Interviewer: We have a nanobody against a ferroxidase, possibly just one domain of it. Residues are numbered sequentially along each chain as shown.
Target, ferroxidase: MIPLATREEIIRVLNDDLKGEIEAILTYVKHFAVIKECEISRETEEISLDEMRHVEWLASAVVDLGGEPAIDHMPLNFGGNTVQDMLRRDVELEKGAVKQYEEHIFAIDDPKLKKLLTKIKFEEEEHLSDFSEMLEEIS
Binder, starting design: QVQLVESGGALVQPGGSLRLSCAASGFTVSIHKMRWYRQAPGKEREWVAGMRGYTGRTSYEDSVKGRFTISRDDARNTVYLQMNSLKPEDTAVYYCNVYIGVKYWGQGTQVTVSS

This is the structural model for those sequences.
């Protein structure tokens, strides 16, 4: 990804991140609601709450730049009907999020925004570890 | 080599308090999710509390909310579980845990709450 030069380009990138967070929230809400394994359901719910905090931070960053927060989402894919299929989808989402934040951290030349996105990326790496652990235990 | 060593378990009366410690080595507690589990005789190990690495955000099983507090001391690389208003059903061996590619467990510390 090429370094971003304008405020509008930075706002667009942050709004893409925001849409990814909302996609994750909706996916994890569906999953924790239907998963019967109590510990998996609880962990998935806790992760969804982390994503809501990310939405708050990203939306605030967009507003601070004079932009409009994009309350929308990326296309939804809930995976299959088994707990294994749902967790595989959740792992996919977290891998994609880590990669996207890495790219945006590289592209954004603002130290405050780099720090924010780096904080979020570390949490997504933790989420990736959590979903991977859960999938490994039921496989 | 990752190691976790729990301590602080004791015999206490109902309503009493204890603080458990989990001394960690071979990794840094402030960058990994740390968890407390417990296992009563004849029961499966159950999750009690967790603390996220980077943010330090905490979470609790419903039956211990408001009574138990997970915390950590980054300088000592140690995680704590403050247990207040203890009940007989809190009697168990308490374990701390971290997942770093595989699960690591301590040897556990016995908490007994007897009337």
């Amino acid at each position: 990804m090429i370094p971003l030069a304008t405020r509008e380009e930075i706002i667009r990138v942050l709004n893409d991140d925001l849409k990814g967070e909302i996609e994750a929230i909706l996916t994890y809400v569906k999953h924790f609601a239907v998963i019967k394994e109590c510990e998996i359901s609880r962990e998935t719910e806790e992760i969804s709450l982390d994503e809501m905090r990310h939405v708050e931070w990203l939306a605030s960053a967009v507003v601070d730049l004079g932009g409009e927060p994009a309350i929308d989402h990326m296309p939804l894919n809930f995976g299959g009907n088994t707990v294994q299929d749902m967790l595989r989808r959740d792992v996919e989402l977290e891998k994609g999020a880590v990669k996207q934040y890495e790219e945006h951290i590289f592209a954004i030349d603002d130290p405050k925004l780099k720090k924010l996105l780096t904080k979020i990326k570390f949490e997504e790496e933790e989420h990736l570890s959590d979903f991977s652990e859960m999938l490994e235990e039921i496989s | 080599q990752v190691q976790l060593v729990e301590s602080g378990g004791a015999l206490v009366q109902p309503g009493g308090s204890l603080r458990l410690s989990c001394a960690a080595s071979g990794f840094t507690v402030s960058i990994h999710k740390m968890r407390w589990y417990r296992q009563a005789p004849g029961k499966e190990r159950e999750w009690v509390a967790g603390m996220r690495g980077y943010t330090g955000r905490t979470s609790y099983e419903d039956s211990v909310k408001g009574r138990f507090t997970i915390s950590r001391d980054d300088a000592r690389n140690t995680v704590y579980l403050q247990m207040n208003s203890l009940k007989p059903e809190d009697t168990a061996v308490y374990y701390c845990n971290v997942y770093i590619g595989v699960k690591y467990w301590g040897q556990g510390t016995q908490v007994t709450v007897s009337s």
How does it sit?

Designer: On a strongly acidic patch of the target's helices. In CDR1, the binder's Lys33 and Arg35 form salt bridges with the target's Glu43, and Arg35 also reaches Glu133. In CDR2, Arg52 pairs with Asp50 and Asp130, Arg57 pairs with Asp50, and Tyr54 lies against Lys119 and Phe122. In CDR3, Tyr99 and Lys103 meet Glu133, Glu136 and Glu137. From the framework, Tyr37 hydrogen-bonds to Glu39 and Trp47 rests on Arg42. All of this, the binding outcomes included, is computed; nothing here has been measured in a laboratory.

Interviewer: The first candidate combines K33H, R35S and K103H. Lys33 pairs with Glu43, Arg35 with Glu43 and Glu133, and Lys103 with Glu133 and Glu137. Does the trio push the affinity up or down?

Designer: Down, and by a large margin, in the predictions. The starting design stays the current lead. The model doesn't settle on a pose, so there are no new contacts to read. A likely reason is lost positive charge: serine has none and histidine is mostly neutral, while the target side is full of acids. The three swaps can't be judged separately.

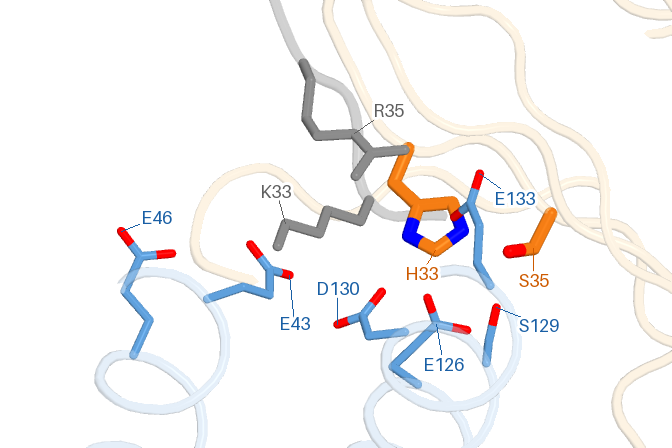
K33H and R35S near the target's Glu43, Glu126, Asp130 and Glu133, with the old side chains gray, the new ones orange and the target's residues blue. Here and below, any dashes link polar atoms that lie close in one sampled model; the description keeps to bonds found in a majority of the models.

Interviewer: Next, I31L, Y54W and K103I together. Ile31 only grazes Glu126, Tyr54 lies on Lys119 and Phe122, and Lys103 pairs with Glu133 and Glu137. How well does this candidate bind?

Designer: Much less well than the current lead, by prediction, so the lead is unchanged. Again no reliable pose emerges. K103I puts a greasy, uncharged side chain between two glutamates, which probably hurts, but Y54W may contribute too.

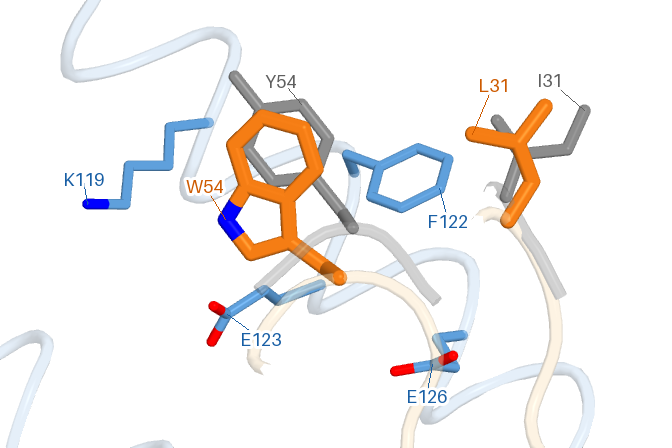
Y54W and I31L near the target's Lys119, Phe122, Glu123 and Glu126.

Interviewer: Now T28D with G53A. Thr28 has no steady contact with the target, and Gly53 hydrogen-bonds to Glu126 through its backbone. Does the pair raise, lower or preserve binding?

Designer: It roughly preserves it, as modelled. With no gain, the current lead stays. Ala53 keeps the backbone hydrogen bond to Glu126, although Lys33 loses its own. Alanine adds only a methyl group, so it plausibly fits where glycine was, and Asp28 still touches nothing steadily.

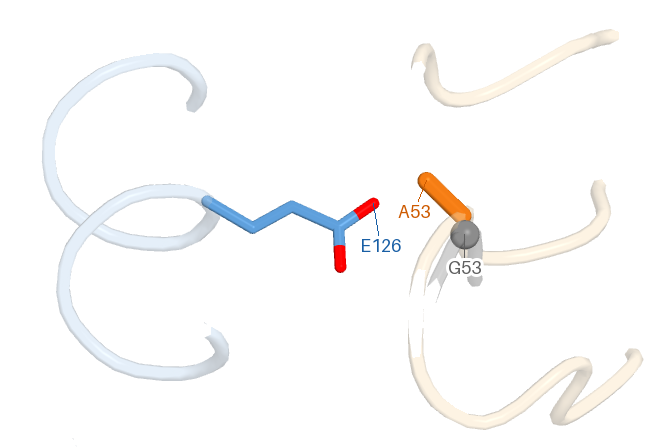
G53A beside the target's Glu126.

Interviewer: Then R35I, G53H and S59N. Arg35 pairs with Glu43 and Glu133, Gly53's backbone bonds to Glu126, and Ser59 hydrogen-bonds to Glu46. True or false: this candidate would cost the binder some of its binding?

Designer: True; the predicted loss is large, and the current lead is kept. The new contacts can't be read with any confidence. Isoleucine cannot replace arginine's charge beside two glutamates, which is a reasonable suspect. The histidine at 53 is another, and nothing here separates them from S59N.

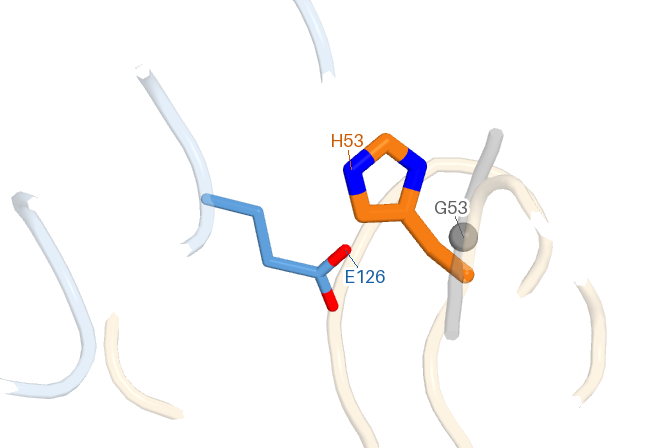
G53H beside the target's Glu126.

Interviewer: S59N returns, this time with Y99F. Ser59 hydrogen-bonds to Glu46; Tyr99 lies on Glu133 and hydrogen-bonds to Glu136. Does the pair impair binding?

Designer: No, it is predicted to improve it, so Asn59 and Phe99 both go into the current lead. Phe99 gives up the bond to Glu136 but rests on Ser129 and Glu133, while Asn59 merely brushes Glu46. The gains lie elsewhere: Tyr54's backbone now bonds to Glu126, Thr55 hydrogen-bonds to Glu123, and Arg57 adds a salt bridge with Glu123. The benefit may come from that resettling of CDR2, and it belongs to the pair.

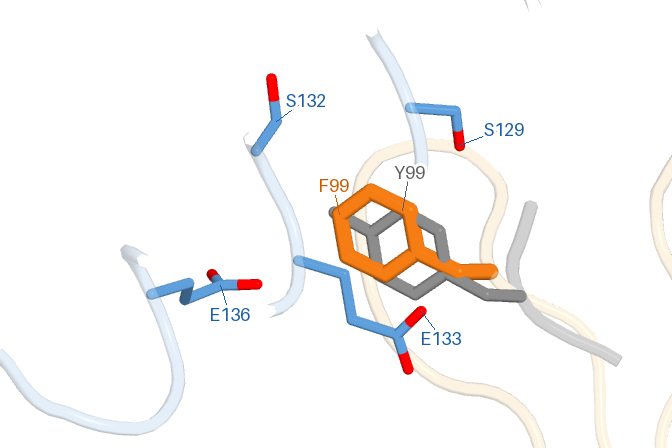
Y99F near the target's Ser129, Ser132, Glu133 and Glu136.

Interviewer: A single swap now, K103R. Lys103 lies along Glu133 and Glu137 and pairs with both. Up or down for affinity?

Designer: Down, in the predictions, plainly but not drastically. Lys103 stays in the lead. Arg103 makes the same contacts as the lysine did, so the charge is still satisfied. What changes is around it: Lys33 loses a salt bridge with Asp130, Thr55 its bond to Glu123, and Phe99 its contact with Ser129, while Asn59 gains a bond to Glu46. Those losses may account for the drop.

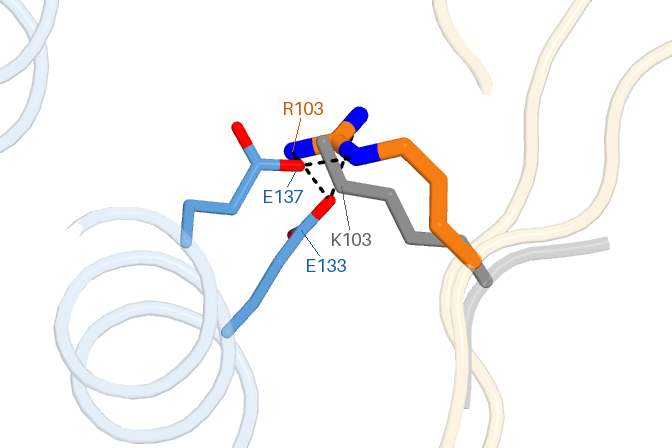
K103R between the target's Glu133 and Glu137.

Interviewer: T55V and R57K together. Thr55 touches and hydrogen-bonds to Glu123. Arg57 pairs with Asp50 and Glu123 but also lies against Arg53, a like charge. How well does this one bind?

Designer: Probably far less well than the current lead, which therefore stands. No trustworthy pose comes out. R57K keeps the positive charge, whereas valine cannot make threonine's hydrogen bond to Glu123, so T55V is the likelier culprit. That remains a guess, since they came together.

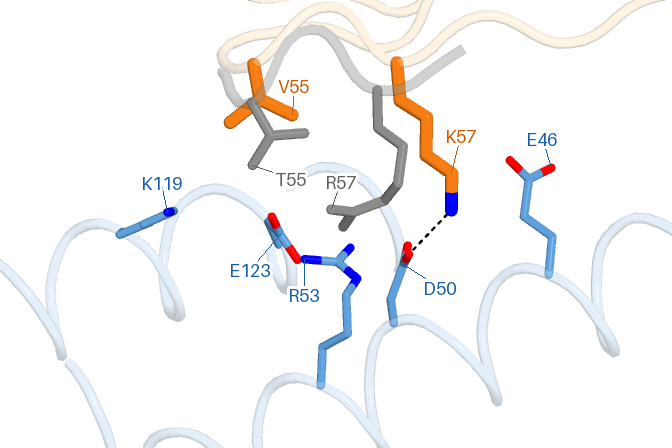
R57K and T55V near the target's Asp50, Arg53, Lys119 and Glu123.

Interviewer: Next, R35F, T55V and N97R. Arg35 now pairs with Glu43, Asp130 and Glu133, Thr55 bonds to Glu123, and Asn97 just grazes Glu133. Does this raise, lower or preserve binding?

Designer: It lowers it sharply, by prediction, and the lead doesn't change. The modelled pose is too uncertain to interpret. Phenylalanine at 35 would leave three acidic residues without their partner, and the arginine added at 97 evidently doesn't make up for the combined damage.

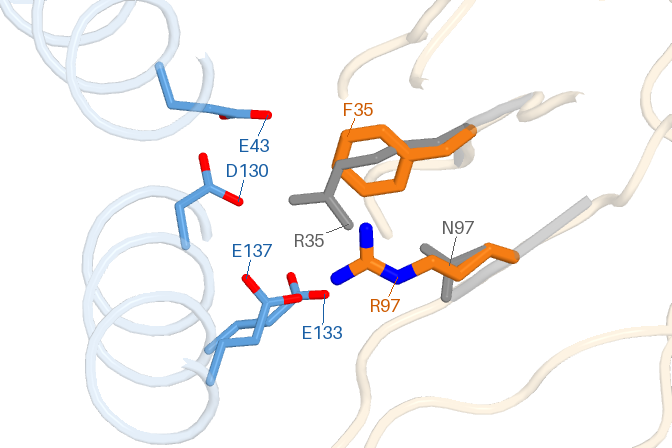
R35F and N97R, laid onto the earlier design's pose, near the target's Glu43, Asp130, Glu133 and Glu137.

Interviewer: K33N, N97R and F99N. Lys33 pairs with Glu43 and Asp130, Asn97 grazes Glu133, and Phe99 rests on Ser129 and Glu133. True or false: this costs binding?

Designer: True, and the expected cost is large. The current lead holds. The model again commits to no pose. Asparagine takes away a charge at 33 and an aromatic ring at 99, either of which could matter; this candidate can't say which.

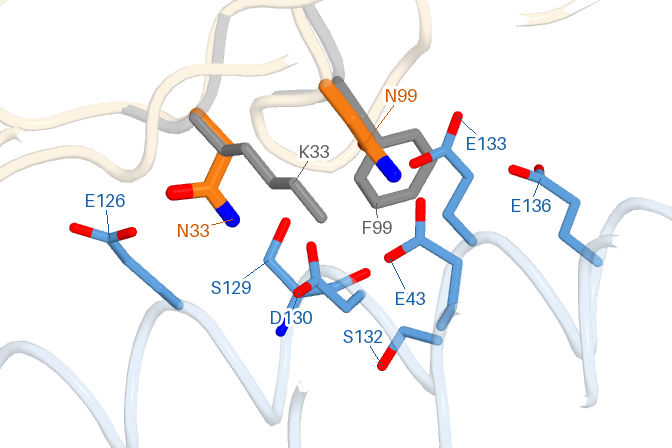
K33N and F99N, laid onto the earlier design's pose, near the target's Glu43, Asp130, Glu133 and Glu136.

Interviewer: R35Q, R52K and G53V. Arg35 pairs with Glu43, Asp130 and Glu133; Arg52 with Asp50, Glu126 and Asp130; Gly53's backbone bonds to Glu126. Does the set impair binding?

Designer: Yes, severely, according to the predictions, so none of it is carried forward. There is no dependable pose to examine. Glutamine is polar but uncharged, so it can't form Arg35's salt bridges. Lysine at 52 does keep its charge, and valine at 53 is bulkier than glycine, but their shares are unknown.

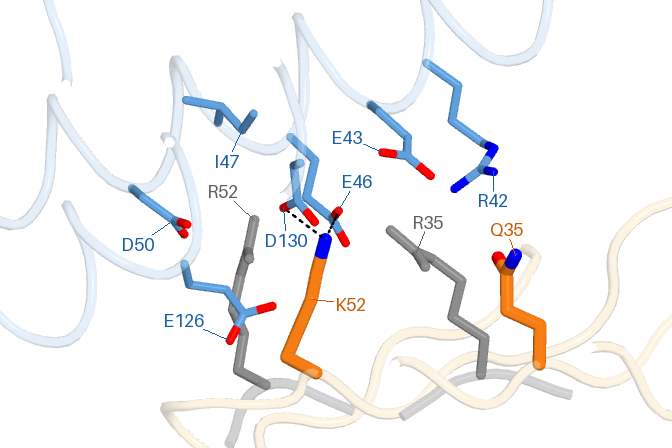
R52K and R35Q near the target's Glu43, Asp50, Glu126 and Asp130.

Interviewer: Now Y54F, F99Y and K103W. Tyr54 touches Lys119 and Phe122, and its backbone bonds to Glu126. Phe99 rests on Ser129 and Glu133, and Lys103 pairs with Glu133 and Glu137. Affinity up or down?

Designer: Down, and far down, as predicted. The lead is untouched. The pose is unresolved once more. Tryptophan has no charge to offer the two glutamates, which fits the result, but Y54F could be just as responsible.

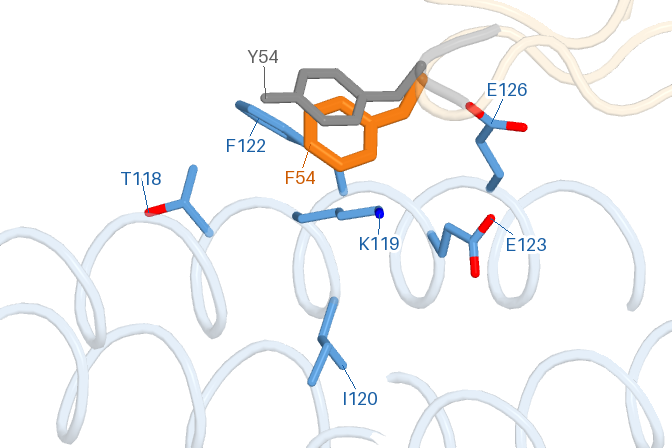
Y54F, laid onto the earlier design's pose, near the target's Lys119, Phe122, Glu123 and Glu126.

Interviewer: G53Y alone. Gly53 contributes its backbone hydrogen bond to Glu126. How well does the binder bind after this swap?

Designer: Probably much less well; glycine stays in the current lead. Here there is a pose, and the contacts don't fully explain the result. Tyr53 keeps the backbone bond and also lies against Glu126. Nearby, though, Tyr54's backbone bond to Glu126, Thr55's bond to Glu123 and Arg57's salt bridge with Glu123 all disappear, despite a few gains. The bulk of tyrosine may be disturbing its neighbours.

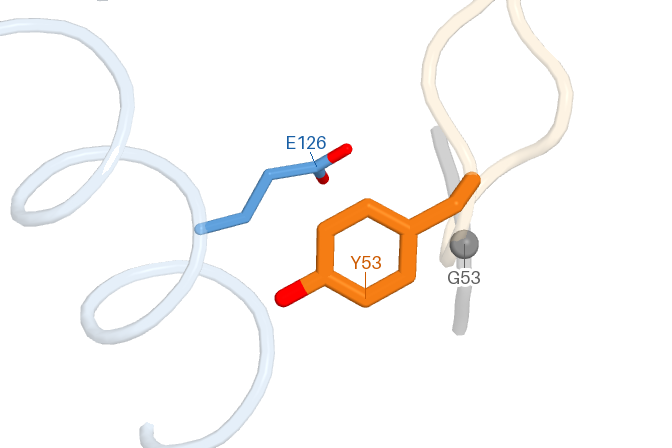
G53Y beside the target's Glu126.

Interviewer: Y54F alone, then. Tyr54 lies on Lys119 and Phe122, with its backbone bonded to Glu126. Raise, lower or preserve?

Designer: It lowers predicted binding by a lot, and Tyr54 is retained. Phe54 still rests on Phe122 but loses Lys119 and the backbone bond to Glu126, and Thr55 loses its bond to Glu123. The two side chains differ only by a hydroxyl, so that polar group seems to matter here, even though no direct hydrogen bond from it is seen.

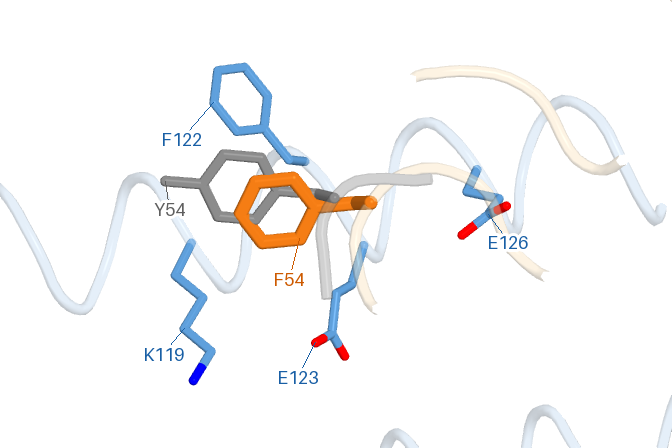
Y54F near the target's Lys119, Phe122, Glu123 and Glu126.

Interviewer: R57Y, also alone. Arg57 pairs with Asp50 and Glu123 and lies against the target's Arg53. True or false: this costs the binder some of its binding?

Designer: False; it is predicted to gain, and Tyr57 joins the current lead. The two salt bridges go, but Tyr57 still rests on Arg53. Arg52 picks up a salt bridge with Glu46 and touches Glu123, and Thr55 now reaches Lys119. A fair inference is that removing one positive charge from beside another helps.

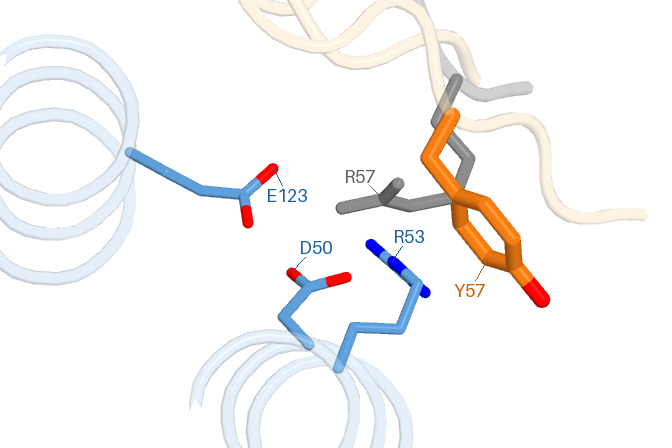
R57Y near the target's Asp50, Arg53 and Glu123.

Interviewer: T55F with F99M. Thr55 touches Lys119 and Glu123 and hydrogen-bonds to the latter; Phe99 rests on Glu133. Does the pair impair binding?

Designer: Yes, heavily, in the predictions, so the lead keeps Thr55 and Phe99. No clear pose is available. Phenylalanine is larger than threonine and can't make its hydrogen bond, a plausible cause, though F99M also removes an aromatic ring.

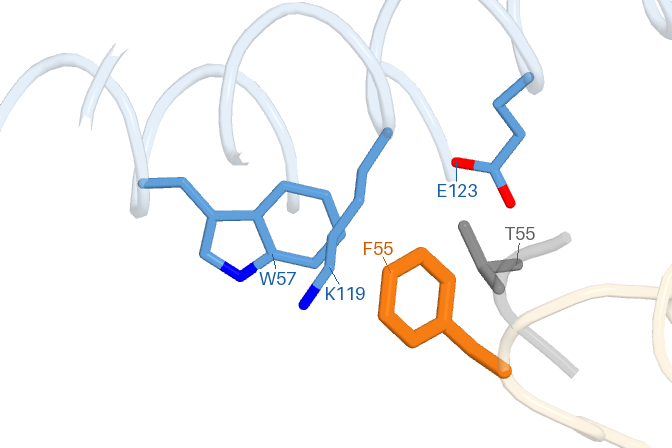
T55F near the target's Trp57, Lys119 and Glu123.

Interviewer: N59S, F99Y and V102T. Asn59 touches and hydrogen-bonds to Glu46, Phe99 rests on Glu133, and Val102 has no steady contact. Affinity up or down?

Designer: Neither, it seems; the predicted binding is about the same, and the current lead stays as it is. Ser59 only brushes Glu46, while Tyr99 keeps Glu133 and adds a hydrogen bond to Glu136. One polar contact weakens as another appears, which may balance out. Thr102 remains a bystander.

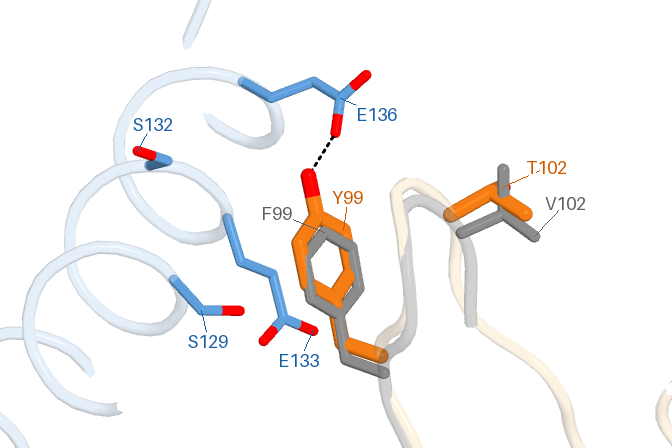
F99Y and V102T near the target's Ser129, Ser132, Glu133 and Glu136.

Interviewer: I31Y, F99Y and K103R. Ile31 grazes Glu126, Phe99 rests on Glu133, and Lys103 touches Glu133 and pairs with it and Glu137. How well does this candidate bind?

Designer: Probably better than before, so all three swaps enter the current lead. Tyr99 touches Ser129 and Glu133 and hydrogen-bonds to Glu136. Arg103 keeps both salt bridges and lies along both glutamates. Tyr31 still barely makes contact, and Lys33 loses Asp130. The added polar contact at 99 may help, but the credit belongs to the trio. K103R alone looked worse in an earlier lead, so its effect seems to depend on its surroundings.

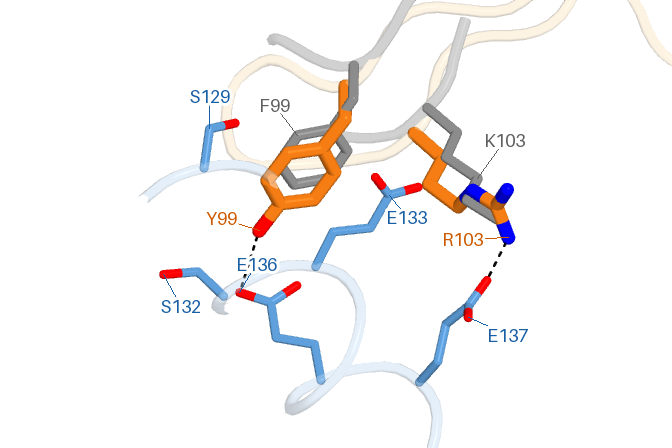
F99Y and K103R near the target's Ser129, Glu133, Glu136 and Glu137.

Interviewer: R35G and Y54R. Arg35 pairs with Glu43, Asp130 and Glu133; Tyr54 touches Lys119 and Phe122, and its backbone bonds to Glu126. Raise, lower or preserve?

Designer: It lowers binding greatly, by prediction, and the lead is kept. The pose can't be trusted. Glycine removes a charge that faces three acids, and Arg54 would bring a positive charge towards Lys119. Both are unfavourable on paper, and they weren't tested apart.

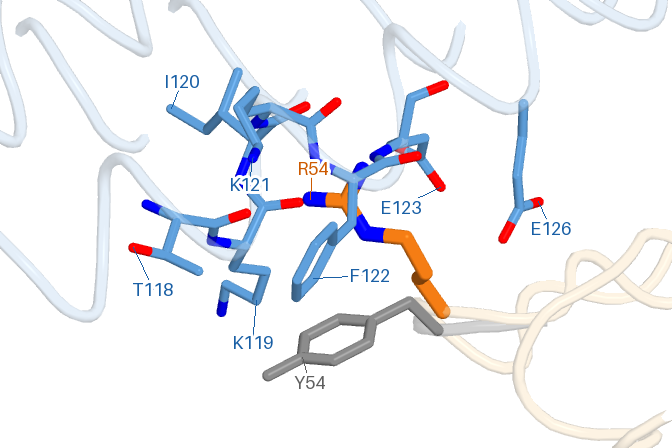
Y54R, laid onto the earlier design's pose, near the target's Lys119, Phe122, Glu123 and Glu126.

Interviewer: So which design comes out best overall?

Designer: The lead that gained Tyr31, Tyr99 and Arg103. Against the starting design it carries I31Y, R57Y, S59N and K103R, with Tyr99 back to the original residue. Its predicted binding is far better than the start's, and its modelled interface is confident.
Best design: QVQLVESGGALVQPGGSLRLSCAASGFTVSYHKMRWYRQAPGKEREWVAGMRGYTGYTNYEDSVKGRFTISRDDARNTVYLQMNSLKPEDTAVYYCNVYIGVRYWGQGTQVTVSS

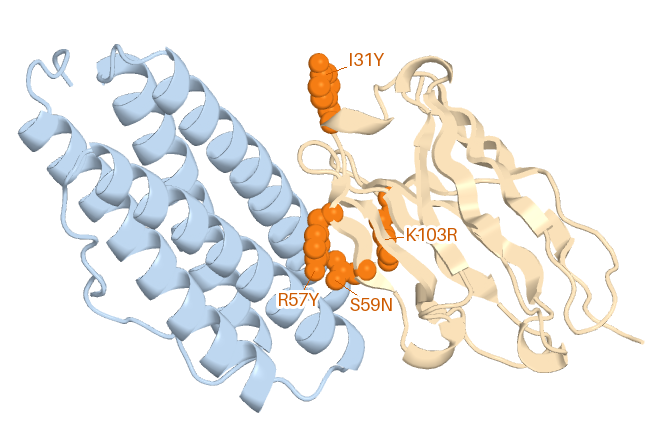
The whole final complex, with the target pale blue, the binder pale orange and the side chains that differ from the start shown as orange spheres.

Interviewer: What does this target want from a binder?

Designer: The predictions favor positive charge at the centre, facing the acidic helices. Arg35 and Arg52 each reach several acids, and Lys33 pairs with Glu46 in the final design. Every candidate that replaced one of them fell badly, though always alongside other swaps. Position 103 also wants a positive charge: arginine or lysine, depending on the neighbours.

More charge isn't always better, however. Position 57, beside the target's Arg53, does better with tyrosine than arginine. Position 54 should stay tyrosine, since losing just its hydroxyl is costly. Position 53 should stay small: alanine is tolerated in a pair, tyrosine alone is not. Thr55 is best left in place, as valine and phenylalanine appear only in failing combinations. Position 99 favors an aromatic ring, Tyr or Phe, and 59 a small polar residue, Asn or Ser.

Avoid greasy or neutral replacements opposite the glutamates, and bulk at 53. Whether any of these designs really binds is still unknown.